A leucine on a loop of the target, a DUF306 domain-containing protein from Mycolicibacterium, sits at the heart of the site where a nanobody is modelled to bind. Every structure and outcome here comes from calculation, and no affinity has been measured.

Target: MVAAAAVFAGTATVLAGPVTADADLSGTYAVTWDLSQATALKNPEVKNERWTVTPCGAGCADVKPDKGIAGQMHLVDGRWEMTRTATLMNCNPGQPDQTTTTSIDAATLEGTQRTEVHCAGKSYEGPISLVKA

Starting nanobody: QVQLVESGGGLVQAGGSLRLSCAASGYTSSIDATGWFRQAPGKEREGVAAMFSETGIPLYADSVKGRFTISRDKGKNTVYLQMDSLKPEDTATYYCAAIKIIRGGSYFTHWGQGTQVTVSS

Predicted complex (target, then binder):
């Protein structure tokens, strides 16, 4: 009767994970979304808002804007990415009414944000940047 | 708390026009969209028009496109629904709604008390 000692040497934790991710996106940010060149809009403009960003684990950030839809960013291949949807009227069954996709470089916090308004058949996009306040 | 006060409903002949108003007060900075919904007797409440706070882009139900126009004043505290070329099938109670959207869709809706619109043939 010999019990096989399955010793998990070095099993300290899987928690020795990505320490670098949590330094990148946390706190309050001034956000600039430059729609001044968005020809699909009647009144193209630069939008300014503030995001309160709270970590939700490695490579995860909860985003709460002062205006607009809350969402969750995930770090994918060096970019913070987020998709936000809204369904108010369900005017296009099987799809949300609106989808907004955000992708920013994790080092510079600059990138692109695009909104598709599925019910209206319109889309618009422009550069977005975050500056820690 | 968000408070919504509606006005402008009434009785109108087919082909006529009405303008509904919805004055909002309270903590409106946390609201993601404002809109108009309607409910006719025996039917489910349906969306008519909405406007996202972030962009001001309007949405319309297909049944009202080209006839109804949603807008808001410069201070963004009052939202309007201009209803033109009214039809008897537009008869309903019209509700203003302030909507806070959580991940995955609509979650938190503050409703007005409603205003009756009756379109006679």
């Amino acid at each position: 009767m010999v019990a096989a000692a399955a010793v998990f040497a070095g099993t300290a934790t899987v928690l020795a994970g990505p320490v670098t991710a949590d330094a990148d996106l946390s706190g309050t940010y001034a956000v600039t979304w430059d729609l001044s060149q968005a020809t699909a809009l009647k009144n193209p403009e630069v939008k300014n808002e503030r995001w309160t960003v709270t970590p939700c684990g490695a490579g995860c950030a909860d985003v709460k804007p002062d205006k607009g839809i809350a969402g969750q960013m995930h770090l994918v291949d060096g970019r913070w990415e987020m998709t936000r949807t809204a369904t108010l009227m369900n005017c296009n069954p099987g799809q949300p009414d609106q989808t907004t996709t955000t992708s920013i470089d994790a080092a510079t916090l600059e990138g692109t944000q695009r909104t598709e308004v599925h019910c209206a058949g319109k889309s618009y996009e422009g550069p977005i940047s975050l500056v820690k306040a | 708390q968000v408070q919504l006060v509606e006005s402008g409903g009434g009785l109108v002949q087919a082909g006529g026009s009405l303008r509904l108003s919805c004055a909002a007060s309270g903590y409106t900075s946390s609201i993601d969209a404002t809109g108009w919904f309607r409910q006719a007797p025996g039917k489910e409440r349906e969306g008519v028009a909405a406007m996202f706070s972030e962009t001001g882009i309007p949405l319309y139900a297909d049944s009202v496109k080209g006839r109804f126009t949603i807008s808001r004043d410069k201070g963004k505290n009052t939202v309007y629904l201009q209803m033109d070329s009214l039809k008897p099938e537009d008869t309903a109670t019209y509700y203003c709604a302030a909507i806070k959207i959580i991940r995955g869709g609509s979650y938190f809706t503050h409703w007005g008390q409603g205003t009756q619109v009756t379109v006679s043939s």

Numbering runs sequentially along each chain and follows no antibody scheme. The leucine is target L88, with M89 beside it. Each round changes a nanobody residue in the incumbent, the best design so far, and compares the result with it.

## Round 1: I101Y

Problem: What does I101Y, in CDR3, do to computed binding?

Solution: It stays about level, so the incumbent stands. I101 lies against target I69 and L88. Tyrosine keeps I69, trades L88 for A86 and T87, and hydrogen-bonds to the T87 backbone. Nanobody A50 also gains target L88, and nanobody L59 gains target C119. The gains and the loss may cancel.

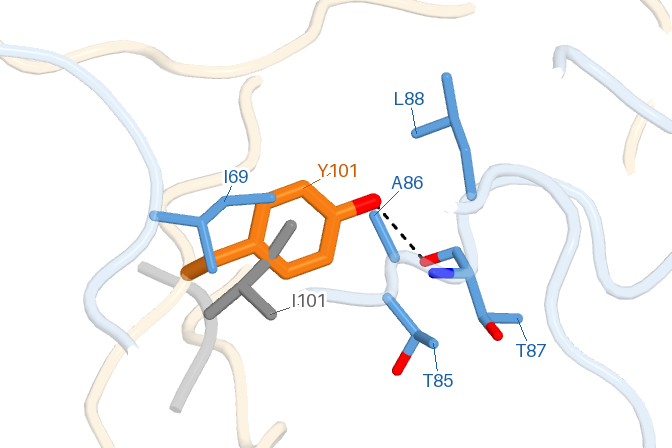
I101Y beside target I69, A86, T87 and L88, with the old side chain gray, the new one orange and target residues blue. Each close-up shows one of several predicted models, with close polar atoms joined by dashes; the discussion ignores those that don't recur across predictions.

## Round 2: A50W

Problem: How does A50W fare in CDR2?

Solution: Computed binding goes down. Alanine rests against target M89, while the tryptophan variant cannot be placed reliably. The large ring probably lacks room.

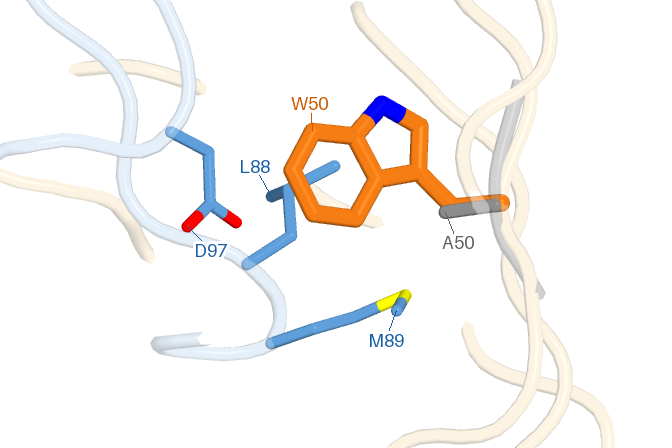
A50W, laid onto the earlier design's pose, near target L88, M89 and D97.

## Round 3: K100L

Problem: What follows from K100L in CDR3?

Solution: The change is predicted to weaken binding, and the pose becomes uncertain. K100 has no consistent contact with the target, so contacts do not explain the loss.

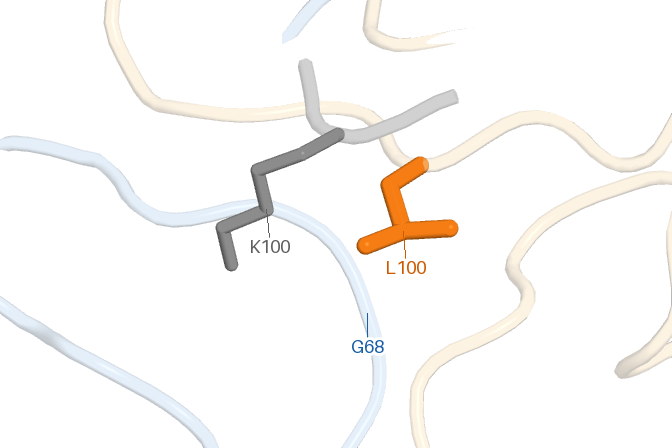
K100L near target G68.

## Round 4: F52D

Problem: What happens with F52D in CDR2?

Solution: The calculation disfavors it. The phenylalanine ring covers target A86, L88 and Q98, and with aspartate no dependable pose emerges. A short, charged side chain is presumably a poor partner for this largely nonpolar patch.

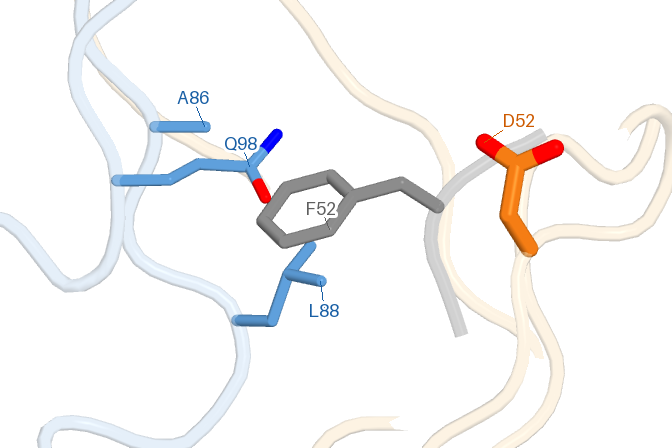
F52D beside target A86, L88 and Q98.

## Round 5: R103P

Problem: How does computed binding respond to R103P in CDR3?

Solution: It goes down. Arginine forms a salt bridge with target D62 and touches G71, whereas the proline variant has no clear placement. Losing the charge may be responsible, and proline also restricts the backbone.

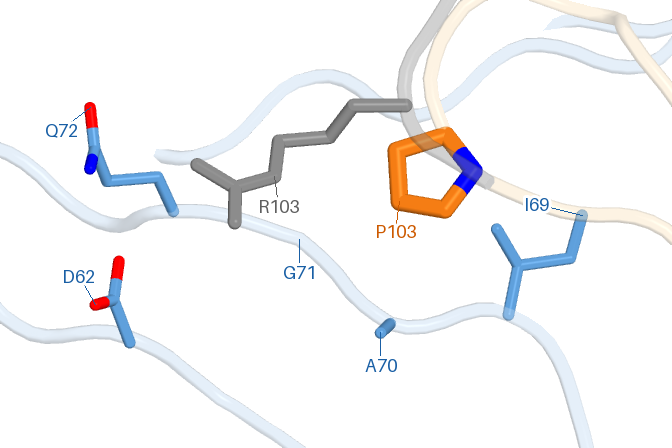
R103P near target D62, I69 and G71.

## Round 6: S106L

Problem: What is the effect of S106L in CDR3?

Solution: It is disfavored by the calculation, which cannot settle on a pose. Serine makes no lasting target contact, so the contacts leave the cause open.

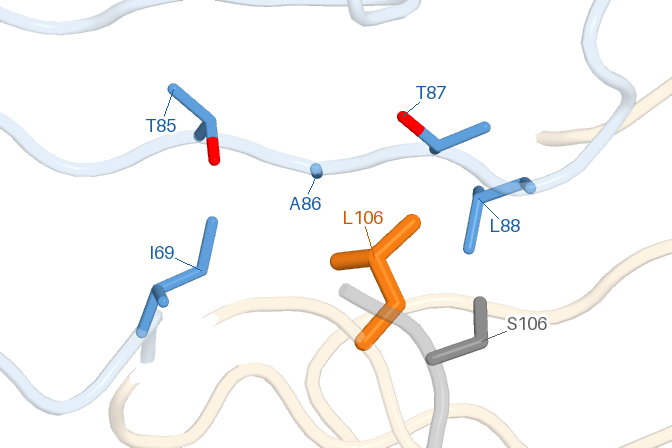
S106L, laid onto the earlier design's pose, near target I69, T87 and L88.

## Round 7: L59Q

Problem: What does L59Q do in CDR2?

Solution: Glutamine is predicted to weaken binding. Leucine meets target M89 and D97, and without it the complex is modelled unreliably. A polar amide probably covers the methionine less well than a hydrocarbon does.

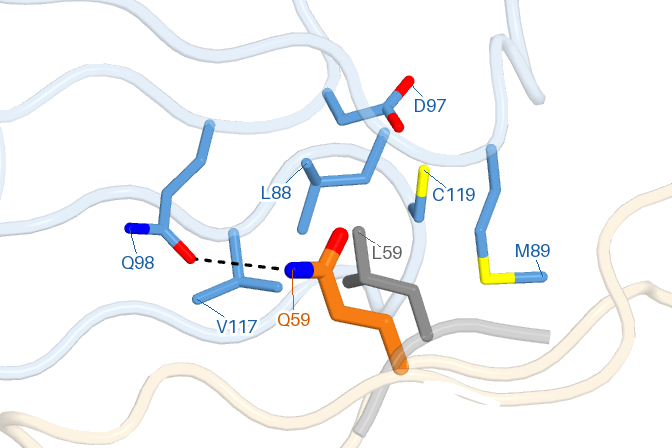
L59Q beside target L88, M89 and D97.

## Round 8: L59F

Problem: How does L59F fare at the same position?

Solution: Computed binding goes up, and this design becomes the incumbent. Phenylalanine keeps target M89 and D97 and extends to L88, C91 and C119. Nanobody D32 also meets target G68. Together with the glutamine result, this suggests that the spot rewards a broad nonpolar surface.

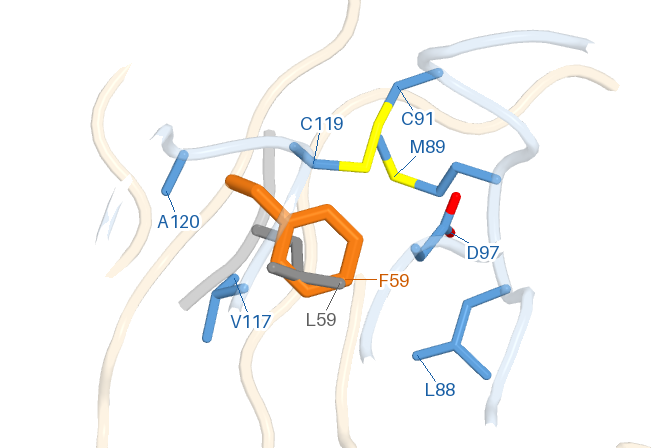
L59F among target L88, M89, C91, D97 and C119.

## Round 9: R103H

Problem: With F59 in place, what does R103H do in CDR3?

Solution: Computed binding goes down sharply. The incumbent's arginine pairs with target D62, while the histidine variant's pose is doubtful. Histidine is shorter and mostly uncharged at neutral pH, so it is unlikely to replace that salt bridge.

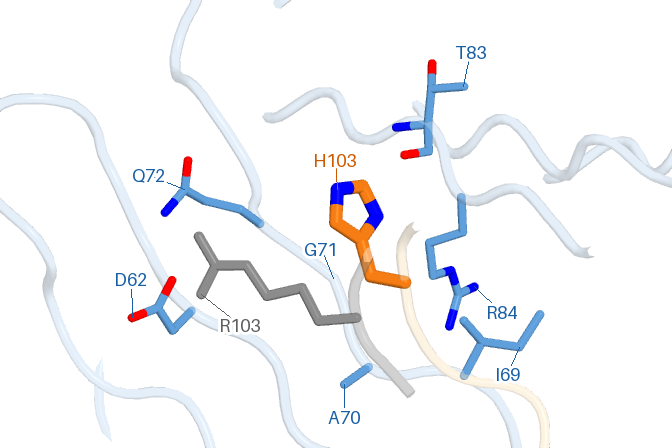
R103H near target D62, I69 and G71.

## Round 10: I57K

Problem: What comes of I57K in CDR2?

Solution: The calculation strongly disfavors it. Isoleucine nestles against target L41, V117 and Y124, but lysine yields no trustworthy pose. Burying a charge on this hydrophobic patch, near target K122, is probably costly.

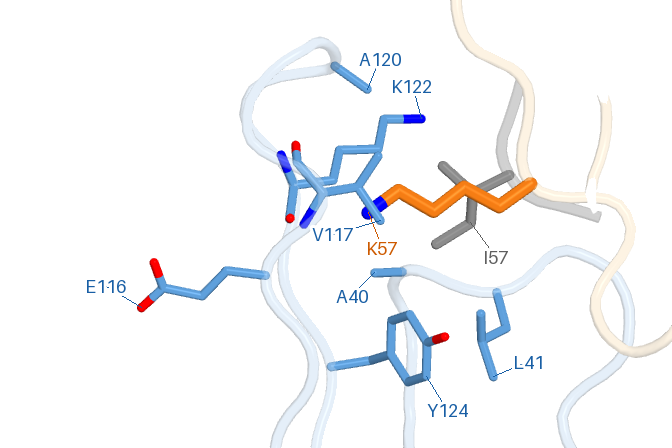
I57K, laid onto the earlier design's pose, near target L41, V117, K122 and Y124.

## Round 11: A50M

Problem: What is the outcome of A50M in CDR2?

Solution: It is predicted to weaken binding greatly. Alanine still touches target M89, and the methionine variant cannot be positioned with confidence. Since both flexible methionine and rigid tryptophan lose out, space is the likely limit.

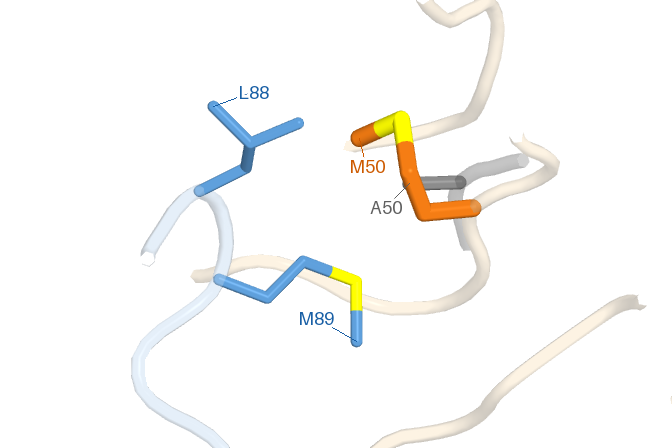
A50M beside target L88 and M89.

## Round 12: R103V

Problem: How does R103V compare with the incumbent's CDR3?

Solution: Computed binding goes down steeply, and the pose is unresolved. Valine cannot form arginine's salt bridge to target D62. Proline, histidine and valine all lack a long, positively charged side chain, which plausibly explains their shared decline.

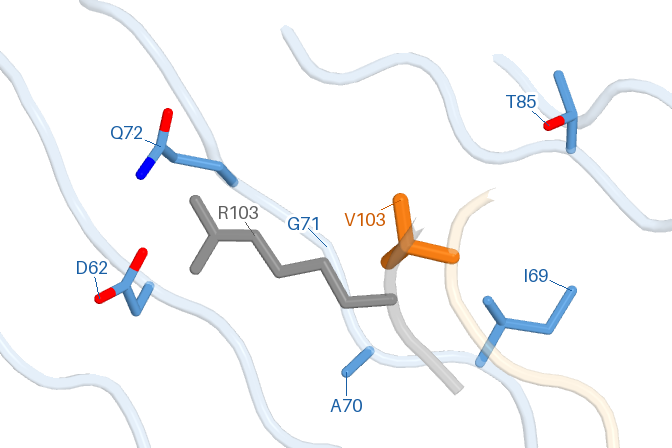
R103V near target D62, I69 and G71.

## Round 13: Y107L

Problem: What does the calculation make of Y107L in CDR3?

Solution: It favors the change, which joins F59 in the new incumbent. Tyrosine only grazes target T87 and L88, while leucine settles against L88. Nanobody framework residue F37 now reaches target M89, and nanobody E54 rests against target K47. A smaller aliphatic side chain may let the surfaces fit more closely.

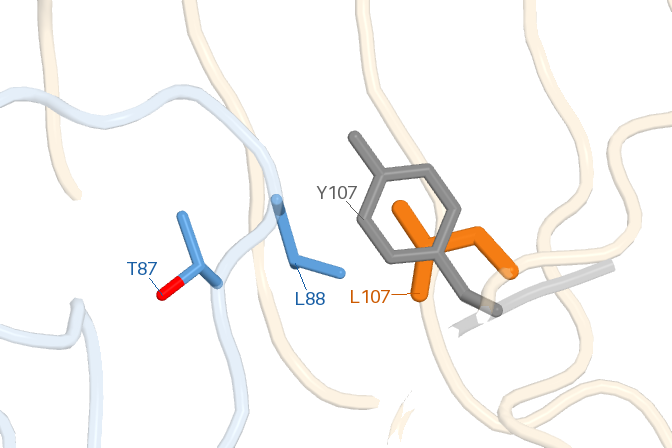
Y107L beside target T87 and L88.

## Round 14: L107V

Problem: What happens when L107V shortens that side chain?

Solution: Computed binding is essentially unchanged, and the incumbent keeps leucine. Valine gives up the firm contact with target L88 and merely brushes T87 and L88, while nanobody I101 picks up L88. Being compact and aliphatic may therefore matter more here than the direct contact.

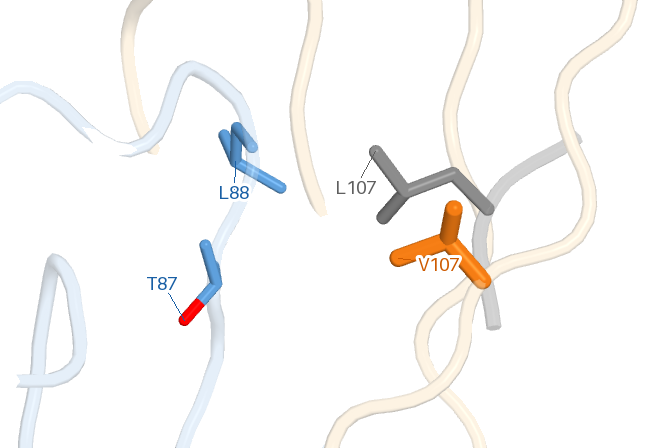
L107V beside target T87 and L88.

## Round 15: T55N

Problem: What does T55N do in CDR2?

Solution: It is predicted to strengthen binding greatly and is carried forward. Threonine touches target L41 and Y124. Asparagine leaves L41, stays against Y124, and hydrogen-bonds to both Q98 and Y124. Its amide can donate and accept hydrogen bonds, which likely suits these polar groups.

Neighbors adjust too. Nanobody F52 gains target D97, and nanobody I57 gains target K122. Nanobody E54 hydrogen-bonds to target Q98, stops resting against K47 while keeping their backbone hydrogen bond, and escapes the like charge of target E49. These shifts may contribute to the gain.

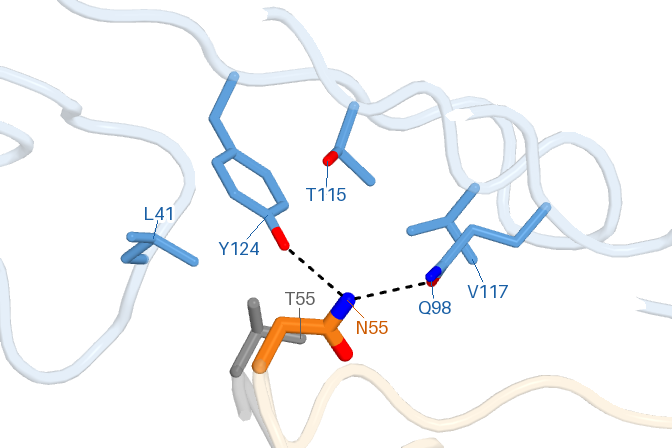
T55N among target L41, Q98 and Y124.

## The resulting design

The best design combines L59F, Y107L and T55N. Its computed binding is far above that of the start, and its interface is modelled with confidence.

Final nanobody: QVQLVESGGGLVQAGGSLRLSCAASGYTSSIDATGWFRQAPGKEREGVAAMFSENGIPFYADSVKGRFTISRDKGKNTVYLQMDSLKPEDTATYYCAAIKIIRGGSLFTHWGQGTQVTVSS

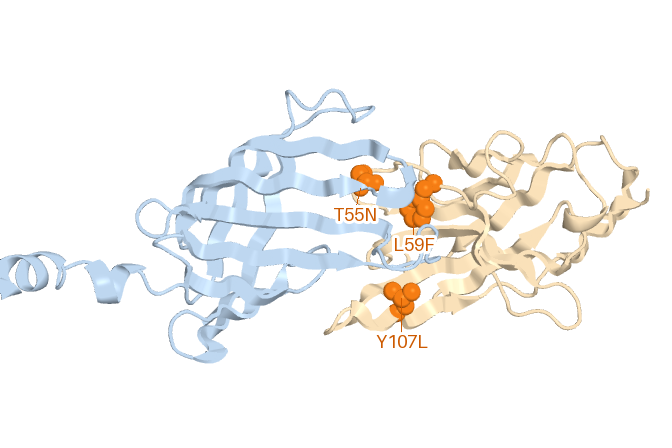
The whole final complex, with the target pale blue, the nanobody pale orange and the side chains that differ from the start as orange spheres.

## What this target wants

The predictions favor a nonpolar cover over target L88 and M89. On the nanobody, that means aromatic rings at 52 and 59, a small alanine at 50, and a compact aliphatic residue at 107, either leucine or valine. Nanobody A33, F37 and I99 complete the cover, although none was varied. Position 101 accepts isoleucine or tyrosine against target I69.

Toward target V117 and Y124, the calculation prefers hydrophobic isoleucine to lysine at nanobody position 57. At 55 it favors asparagine, whose amide bridges target Q98 and Y124.

Arginine at nanobody position 103 is favored over every replacement tried, although its salt bridge to target D62 is not among the final design's contacts, so the reason remains tentative.

The predictions argue against bulk at 50, aspartate at 52, lysine at 57 and glutamine at 59. They also disfavor leucine in place of nanobody K100 or S106, a reminder that a residue with no steady target contact is not necessarily free to change.